# Side-chain edits in an antibody Fv modelled against type II secretion system protein N

The target, from type II secretion system protein N of Yersinia bercovieri: IKKMMLFSQKRFDDNSKDIVNVIDNNANYPIYTSEVRLVGILEHTDETKSIAILQSNGRQKSYFIHDEISDGTTIVKILTDKIILNKKGSYFLLRIL

The starting antibody Fv: VH: QVQLVQSGAEVKKPGSSVKVSCKASGGSLRPYGISWVRQAPGQGLEWMGWILPVYDEANYAQKFQGRVIITADESSNTAYMELNSLKSEDTAVYYCAKADISVKGENLQIHFEALDIWGQGTMVTVSS VL: DIVLTQTPLSLPVSLGDQASISCRSSQSLLDSDGDNSLHWYLQKPGQSPKLLIYKASNRESGVPDRFSGSGSGTDFTLKISRVEAEDLGVYFCSQNIPNNIFTFGAGTKLELK

Here is the predicted structure of the unmutated complex.
């Protein structure tokens, strides 16, 4: 699977749209603490086909970007070795172990 | 909870083809592998192959290679199994079943969990 | 392919009996992650198979605790501590290691004496 970076600076200007929270893939977000572990990532050039594999209670399940993993917590990015979560408006980091 | 609902029973002549559908409800097929398993009357379970719908990748048991085609249509949330060149020995109940996707080993190879949700089965009878 | 051998093929019981079903694999099912990809299913007459036990010893949600699985590597056992009428049917073991090729045991029919 070929990694493709769609590089577009389409600033219709994010500043003019009032502060759009762009997810910074390298930001030092707090670590997501729960019984859920990130055990695998299947990265795809089409981000909507990337899969995060999470383990809870001995069972693994697969999730896509924007899926809800628990009440109020959604996946907002799937990266090579980590995912970024939105828990009720706050961003968290969960790294592959 | 995802449910899998299969198409109705079929009676076919030898040499023809059958295509069985497996429609998911209560959730998307995207996060799963979908297997097809058949059971001849009075016999055990025989795995035929699987599809990984999100990547449109299929794998077939060697016995069925060349005769079976497994597909999925994400827009209709339905998987299909087509078996060609039917013989009387193909008379069986055909099941679809889903497995969660997981990873194994240091290379994070795709692995399927157990087949946890099964369709109701589709009887296919092949007779002259 | 990996062959799974179930014994016995038929197991007559009275209600309330303990039942024990064996599944032996031609190759080890223990992977490098420490899991055994050996699963148990019950097929009641006229029904689809239903998952009971996954990864040798883990009960699927909703499965009564009178069912237990044990074993590792090549030898696996399903036990039913007190057989009830709803437990009657055919039990299959299944495996899908190493490359997601599924195989099934021939089945064990649990039936009333």

The site combines a hydrophobic strand surface, including target Leu42, Ile51 and Ile53, with a polar strand running from Arg59 to Ser62. Target His44, Thr48, Lys49 and Phe64 extend it into loops and a helix. The starting heavy-chain loops cover most of the site, while the light chain meets target Arg59. Numbering is sequential along each chain and follows no antibody convention.

All structures and effects on binding described here come from computation, not from experiment. Each step modifies the reference, meaning the best design up to that point, and is compared with it.

## 1. Heavy-chain Asp100Leu

Heavy-chain Asp100Leu is predicted to weaken binding, so the starting design remains the reference. This CDR-H3 aspartate only grazes target Arg59 and Gln60. An acid may suit that polar neighbourhood better than leucine, but the variant cannot be placed reliably, leaving its contacts unknown.

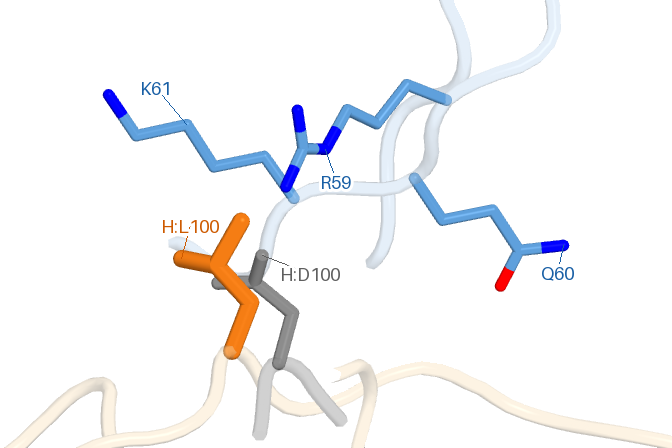
Heavy-chain Asp100Leu, with the old side chain in gray, the new one in orange and target Arg59, Gln60 and Lys61 in blue. Throughout, dashed lines are the polar contacts of just the one model drawn; the description keeps to bonds found in a majority of the models.

## 2. Heavy-chain Pro31Phe

With heavy-chain Pro31Phe, predicted affinity decreases, and the edit is dropped. The CDR-H1 proline rests against target Ser62 and Phe64, and its backbone hydrogen-bonds to Ser62. A bulky phenyl ring may disturb this fit, although the variant's binding orientation is too uncertain to tell.

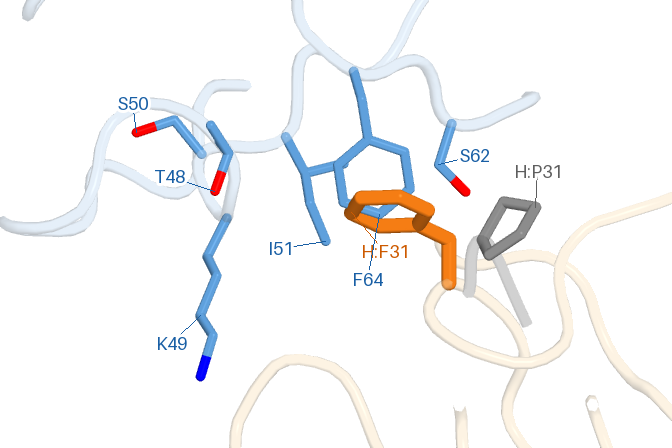
Heavy-chain Pro31Phe, with the variant overlaid on the earlier pose near target Lys49, Ile51, Ser62 and Phe64.

## 3. Heavy-chain Tyr55Trp

Heavy-chain Tyr55Trp is predicted to strengthen binding greatly and enters the reference. In CDR-H2, tyrosine lies against target His44, Lys49 and Ile51 and hydrogen-bonds to the Lys49 backbone. Tryptophan keeps that bond and the His44 and Ile51 contacts, and also reaches target Arg11 and Leu42 as the binder shifts. The larger indole probably covers this partly hydrophobic patch more fully.

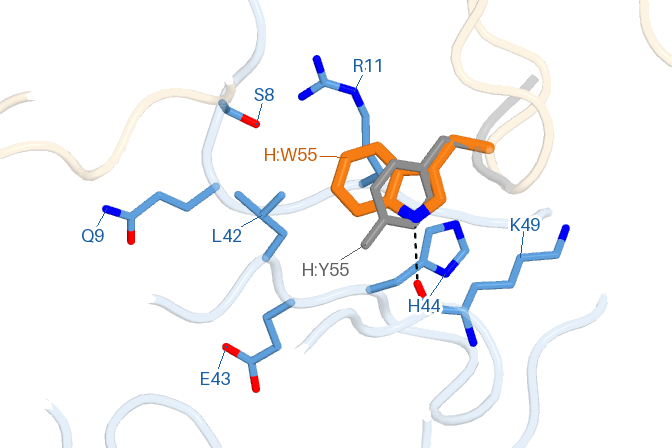
Heavy-chain Tyr55Trp, with the old binder overlaid on the new pose beside target Arg11, Leu42, His44 and Lys49.

## 4. Heavy-chain Ser102Gly

Predicted affinity increases sharply with heavy-chain Ser102Gly, which is carried forward. The CDR-H3 serine presses against target Gln60, whereas glycine only brushes Gln60 and Ile53. Elsewhere, heavy-chain Glu113 gains a hydrogen bond to the target Gln60 backbone, and light-chain Tyr54 gains contact with target Arg59. Glycine may help indirectly, by letting the loop settle differently.

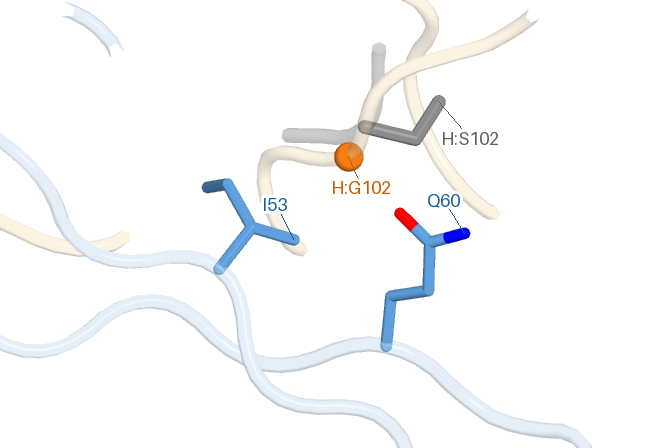
Heavy-chain Ser102Gly beside target Ile53 and Gln60.

## 5. Heavy-chain Ile101Ser

Heavy-chain Ile101Ser is predicted to destabilize the complex severely and is discarded. The isoleucine lightly touches a broad area, including target Leu42, Ile51 and Ile53. Serine forms a backbone hydrogen bond to target Ser62, and heavy-chain Asp100 gains a salt bridge to target Arg59. These polar gains apparently cannot replace nonpolar bulk over the hydrophobic strands.

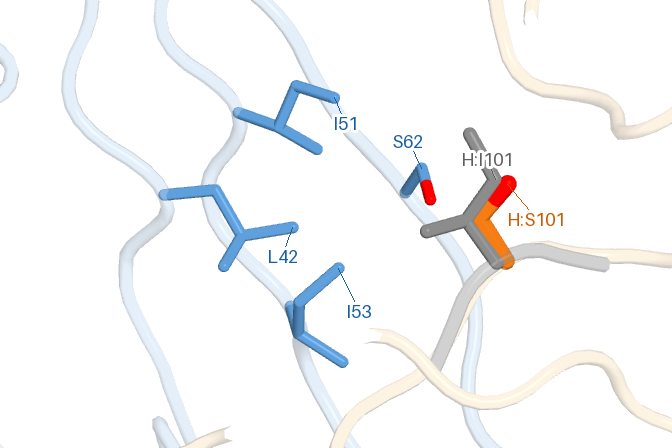
Heavy-chain Ile101Ser among target Leu42, Ile51, Ile53 and Ser62.

## 6. Heavy-chain Asp100Glu + light-chain Tyr54Trp + Lys55Asn

The variant with heavy-chain Asp100Glu + light-chain Tyr54Trp + Lys55Asn is expected to be a weaker binder, and the reference stands. Glutamate reaches target Lys61, and tryptophan extends the framework tyrosine's contact with target Arg59 to Gly58. However, asparagine loses the lysine's hydrogen bond to the target Gly58 backbone, and heavy-chain Glu113 loses its bond to target Gln60. The lost bonds may outweigh the added packing, though no edit is isolated.

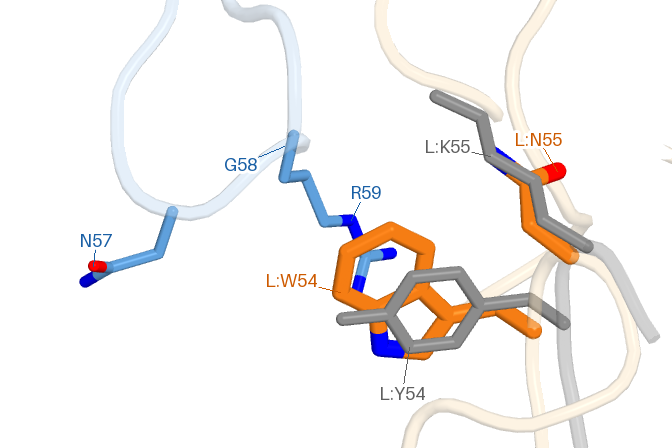
Light-chain Tyr54Trp + Lys55Asn near target Asn57, Gly58 and Arg59.

## 7. Heavy-chain Gly102Ser + Leu108Phe + light-chain Tyr54Phe

Heavy-chain Gly102Ser + Leu108Phe + light-chain Tyr54Phe is predicted to weaken binding greatly and is not kept. Serine again meets target Gln60, and heavy-chain Phe108 sits more firmly than leucine on target Gly40 and Ile96. Light-chain Phe54, lacking the hydroxyl, retains little contact with target Arg59. The binder shifts, separating heavy-chain Val103 from target Val39 and breaking the bond from heavy-chain Glu113 to target Gln60. Reversing step 4 plausibly explains part of the loss.

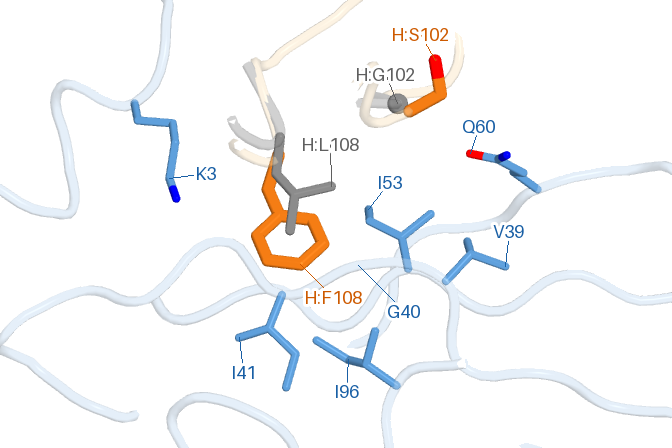
Heavy-chain Gly102Ser + Leu108Phe, with the old binder overlaid on the new pose near target Gly40, Ile53, Gln60 and Ile96.

## 8. Heavy-chain Pro31His + Leu108Gln + Glu113Ser

Heavy-chain Pro31His + Leu108Gln + Glu113Ser is predicted to stabilize the complex, and all three edits join the reference. Histidine preserves proline's backbone bond to target Ser62 and its contact with Phe64, while adding hydrogen bonds to the Ser62 backbone and side chain. Glutamine, replacing a loosely engaged leucine, lies over target Gly40 and bonds to the Ile41 backbone. Serine gives up glutamate's contacts with target Gln60.

Heavy-chain Ile101 also settles against target Ile51 and Ser62, while heavy-chain Asp116 loses its salt bridge to target Arg59. The new hydrogen bonds to the strands may outweigh the losses, but the gain belongs to the combination.

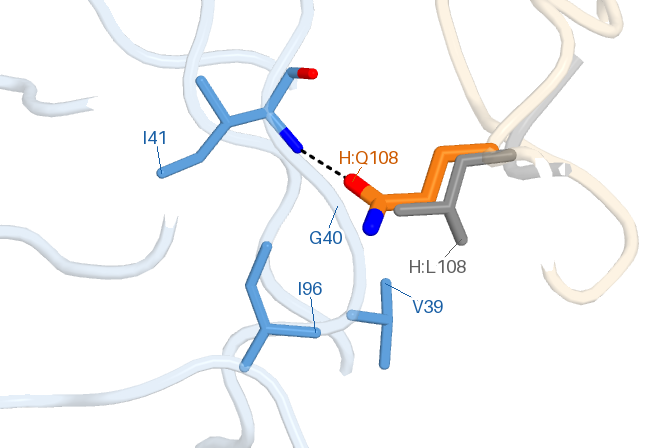
Heavy-chain Leu108Gln beside target Val39, Gly40, Ile41 and Ile96.

## 9. Heavy-chain Gly102Asn

Heavy-chain Gly102Asn leaves predicted affinity essentially unchanged, so glycine stays. Asparagine makes firmer contact with target Gln60, while heavy-chain Ile101 loses its packing against target Ile51, and the two effects may cancel. Since asparagine is tolerated, small size alone cannot explain glycine's advantage over serine.

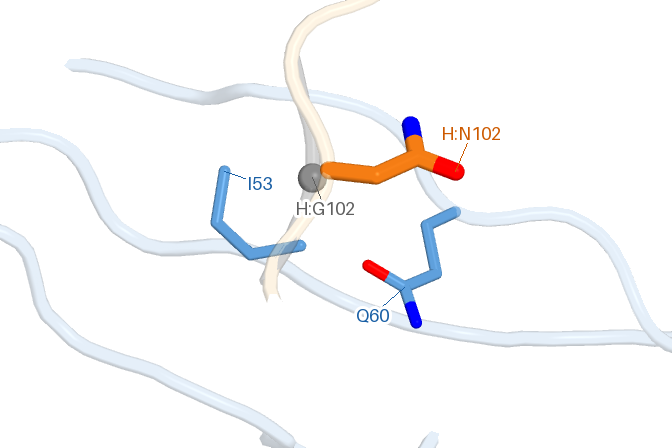
Heavy-chain Gly102Asn next to target Ile53 and Gln60.

## 10. Heavy-chain His31Asn + Val54Tyr + Gln108Ser

With heavy-chain His31Asn + Val54Tyr + Gln108Ser, the design is expected to be a much weaker binder and is set aside. Asparagine trades the bond to the target Ser62 side chain for one to Asp67. Tyrosine contacts target Lys49 and Phe64 as valine does, and the short serine loses the bond to target Ile41.

The binder moves, with heavy-chain Arg30 leaving target Thr48 for Asp67 and heavy-chain Ile101 loosening from target Ile51 and Ile53. This weaker engagement of the strands is a likely cost, though it cannot be assigned to one edit.

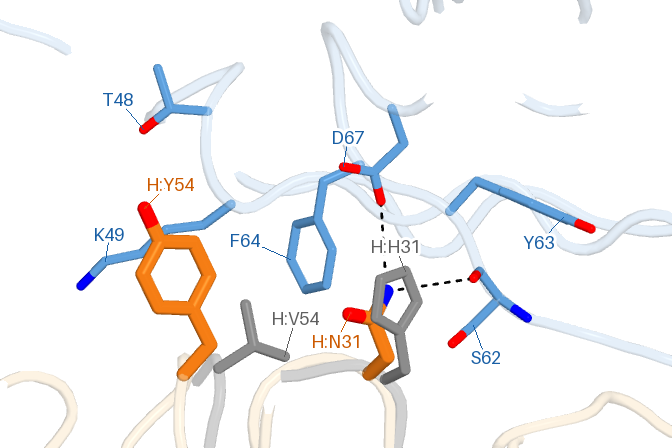
Heavy-chain His31Asn + Val54Tyr, with the old binder overlaid on the new pose near target Lys49, Ser62, Phe64 and Asp67.

## 11. Heavy-chain Trp55Lys

Predicted affinity decreases steeply with heavy-chain Trp55Lys, and tryptophan is retained. In the reference, it covers target Leu42, Glu43, His44 and Ile51 and bonds to the Lys49 backbone. Lysine finds no lasting partner, even with Glu43 nearby. Heavy-chain Val54 picks up target Ile51, but heavy-chain Ile101 loses its packing against the strands. Together with step 3, this suggests that the patch needs a broad aromatic surface.

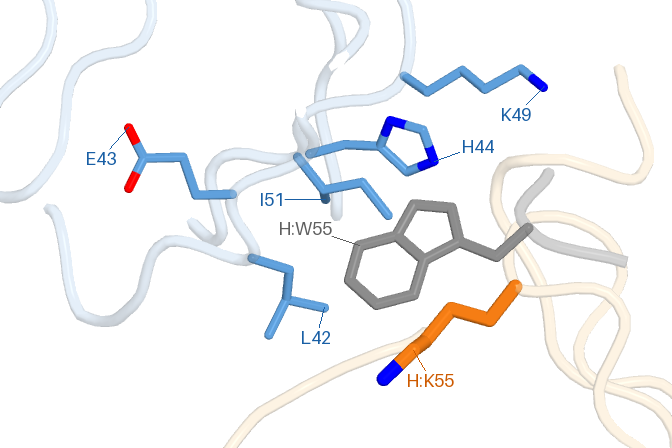
Heavy-chain Trp55Lys with target Leu42, Glu43, His44, Lys49 and Ile51.

## 12. Heavy-chain Arg30Tyr

Heavy-chain Arg30Tyr is predicted to destabilize the complex and is dropped. Arginine hydrogen-bonds to the target Thr48 backbone and lies against Phe64, whereas tyrosine merely skims Phe64. Heavy-chain Trp55 also loses target Glu43, and heavy-chain Ile101 loses target Ile53 and Ser62. Arginine's long chain and hydrogen-donating tip probably allow it to pack and bond at once.

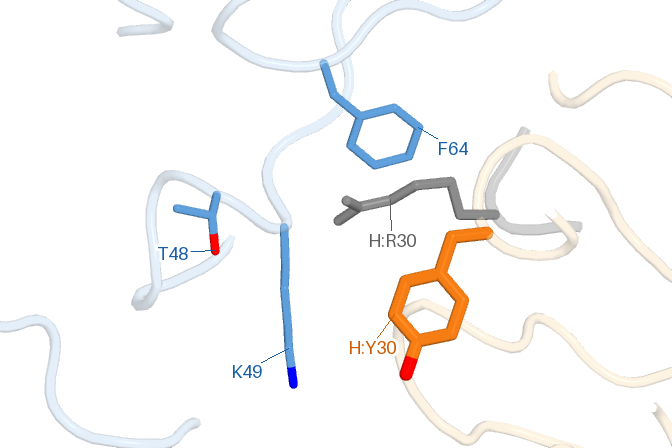
Heavy-chain Arg30Tyr near target Thr48, Lys49 and Phe64.

## 13. Heavy-chain Arg30Met + Gly102Trp + Ile110Val

Heavy-chain Arg30Met + Gly102Trp + Ile110Val is predicted to weaken binding greatly, leaving the reference in place. Methionine lacks arginine's bond to target Thr48 and scarcely reaches Phe64. Tryptophan adds packing and a hydrogen bond at target Gln60, and valine preserves contact with target Leu42. Heavy-chain Asp116 regains its salt bridge to target Arg59, but heavy-chain Trp55 and Ile101 lose the same contacts as in step 12. Removing arginine probably contributes, and the other edits may add to the cost.

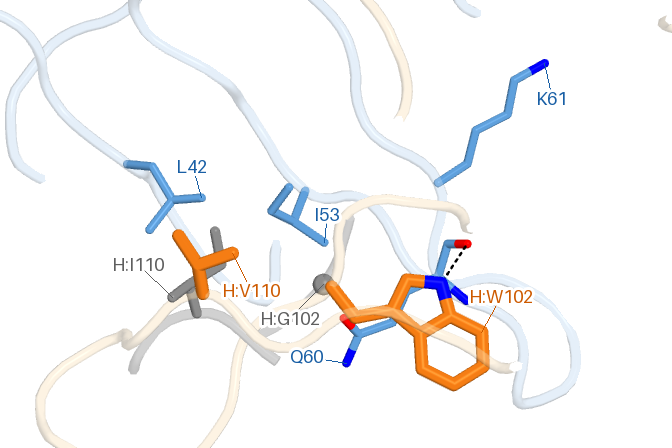
Heavy-chain Gly102Trp + Ile110Val beside target Leu42, Ile53, Gln60 and Lys61.

## 14. Heavy-chain His31Lys + Gln108Leu + light-chain Glu60Ala

For heavy-chain His31Lys + Gln108Leu + light-chain Glu60Ala, predicted affinity decreases, and none is kept. Lysine gains a salt bridge to target Asp67 but loses the bond to the Ser62 side chain. Leucine forfeits the bond to target Ile41, and alanine removes a salt bridge to target Arg59, which pairs with heavy-chain Asp100 instead. Heavy-chain Trp55 and Ile101 again lose packing. The new charge pairs seem insufficient to offset these combined losses.

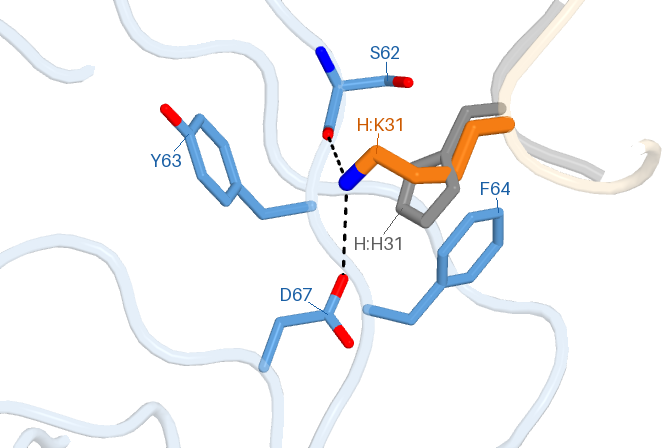
Heavy-chain His31Lys near target Ser62, Tyr63, Phe64 and Asp67.

## 15. Light-chain Ser37Ala

Light-chain Ser37Ala is predicted to leave binding about the same and is not adopted. Neither residue at this CDR-L1 position makes persistent contact with the target, which fits the neutral result. Heavy-chain Ile101 loses its contact with target Ile53 at no evident cost.

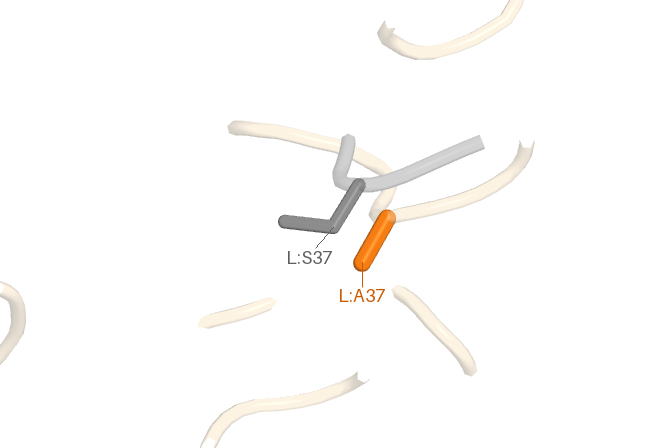
Light-chain Ser37Ala, with no target residue near enough to be drawn.

## 16. Heavy-chain Gln108Asn

The heavy-chain Gln108Asn variant is expected to be a comparable binder, and the reference keeps glutamine. The shorter amide no longer lies against target Gly40 but still bonds to the Ile41 backbone, suggesting that the hydrogen bond matters more than the packing.

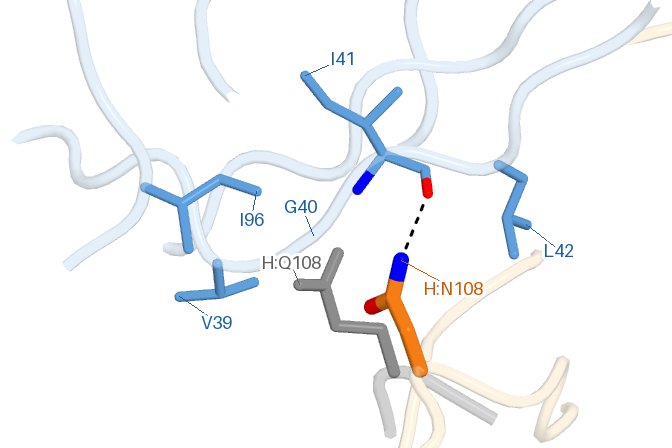
Heavy-chain Gln108Asn beside target Val39, Gly40, Ile41, Leu42 and Ile96.

## The final design and what the predictions favor

The best design is the reference from step 8, carrying heavy-chain Pro31His + Tyr55Trp + Ser102Gly + Leu108Gln + Glu113Ser. It is expected to be a much stronger binder than the starting Fv, and its interface is modelled with confidence.

Its sequence: VH: QVQLVQSGAEVKKPGSSVKVSCKASGGSLRHYGISWVRQAPGQGLEWMGWILPVWDEANYAQKFQGRVIITADESSNTAYMELNSLKSEDTAVYYCAKADIGVKGENQQIHFSALDIWGQGTMVTVSS VL: DIVLTQTPLSLPVSLGDQASISCRSSQSLLDSDGDNSLHWYLQKPGQSPKLLIYKASNRESGVPDRFSGSGSGTDFTLKISRVEAEDLGVYFCSQNIPNNIFTFGAGTKLELK

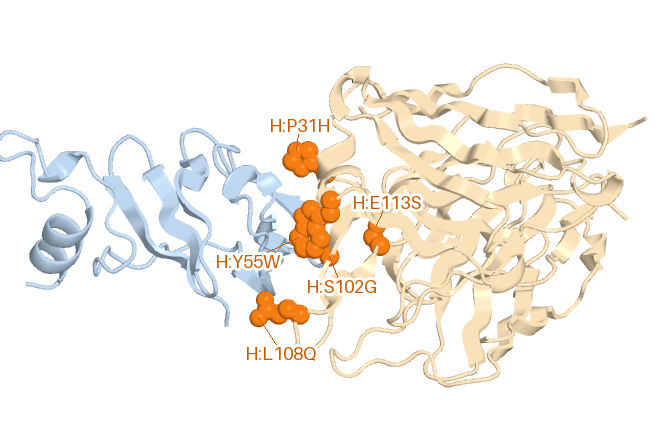
The whole final complex, with the target in pale blue, the binder in pale orange and side chains that differ from the start as orange spheres.

The predictions chiefly favor nonpolar cover over target Leu42, Ile51 and Ile53. The clearest preferences are for a large aromatic at heavy-chain 55 and an aliphatic side chain at heavy-chain 101, with heavy-chain Val103 and Ile110 completing the cover. Heavy-chain 102 does much better with glycine than serine and also tolerates asparagine.

Around this core, the favored designs hydrogen-bond to the target backbone: heavy-chain Arg30 to Thr48, heavy-chain His31 to Ser62, a glutamine or asparagine at heavy-chain 108 to Ile41, and light-chain Lys55 to Gly58. Light-chain Tyr54 and Glu60 offer target Arg59 an aromatic ring and an opposite charge. Except for heavy-chain Arg30, the evidence that these contacts help comes mainly from combined edits and is less certain.

On the heavy chain, the predictions disfavor lysine at 55, serine at 101, tyrosine at 30, phenylalanine at 31 and leucine at 100. They also argue against giving up core packing or backbone hydrogen bonds in exchange for new salt bridges to target Arg59 or Asp67.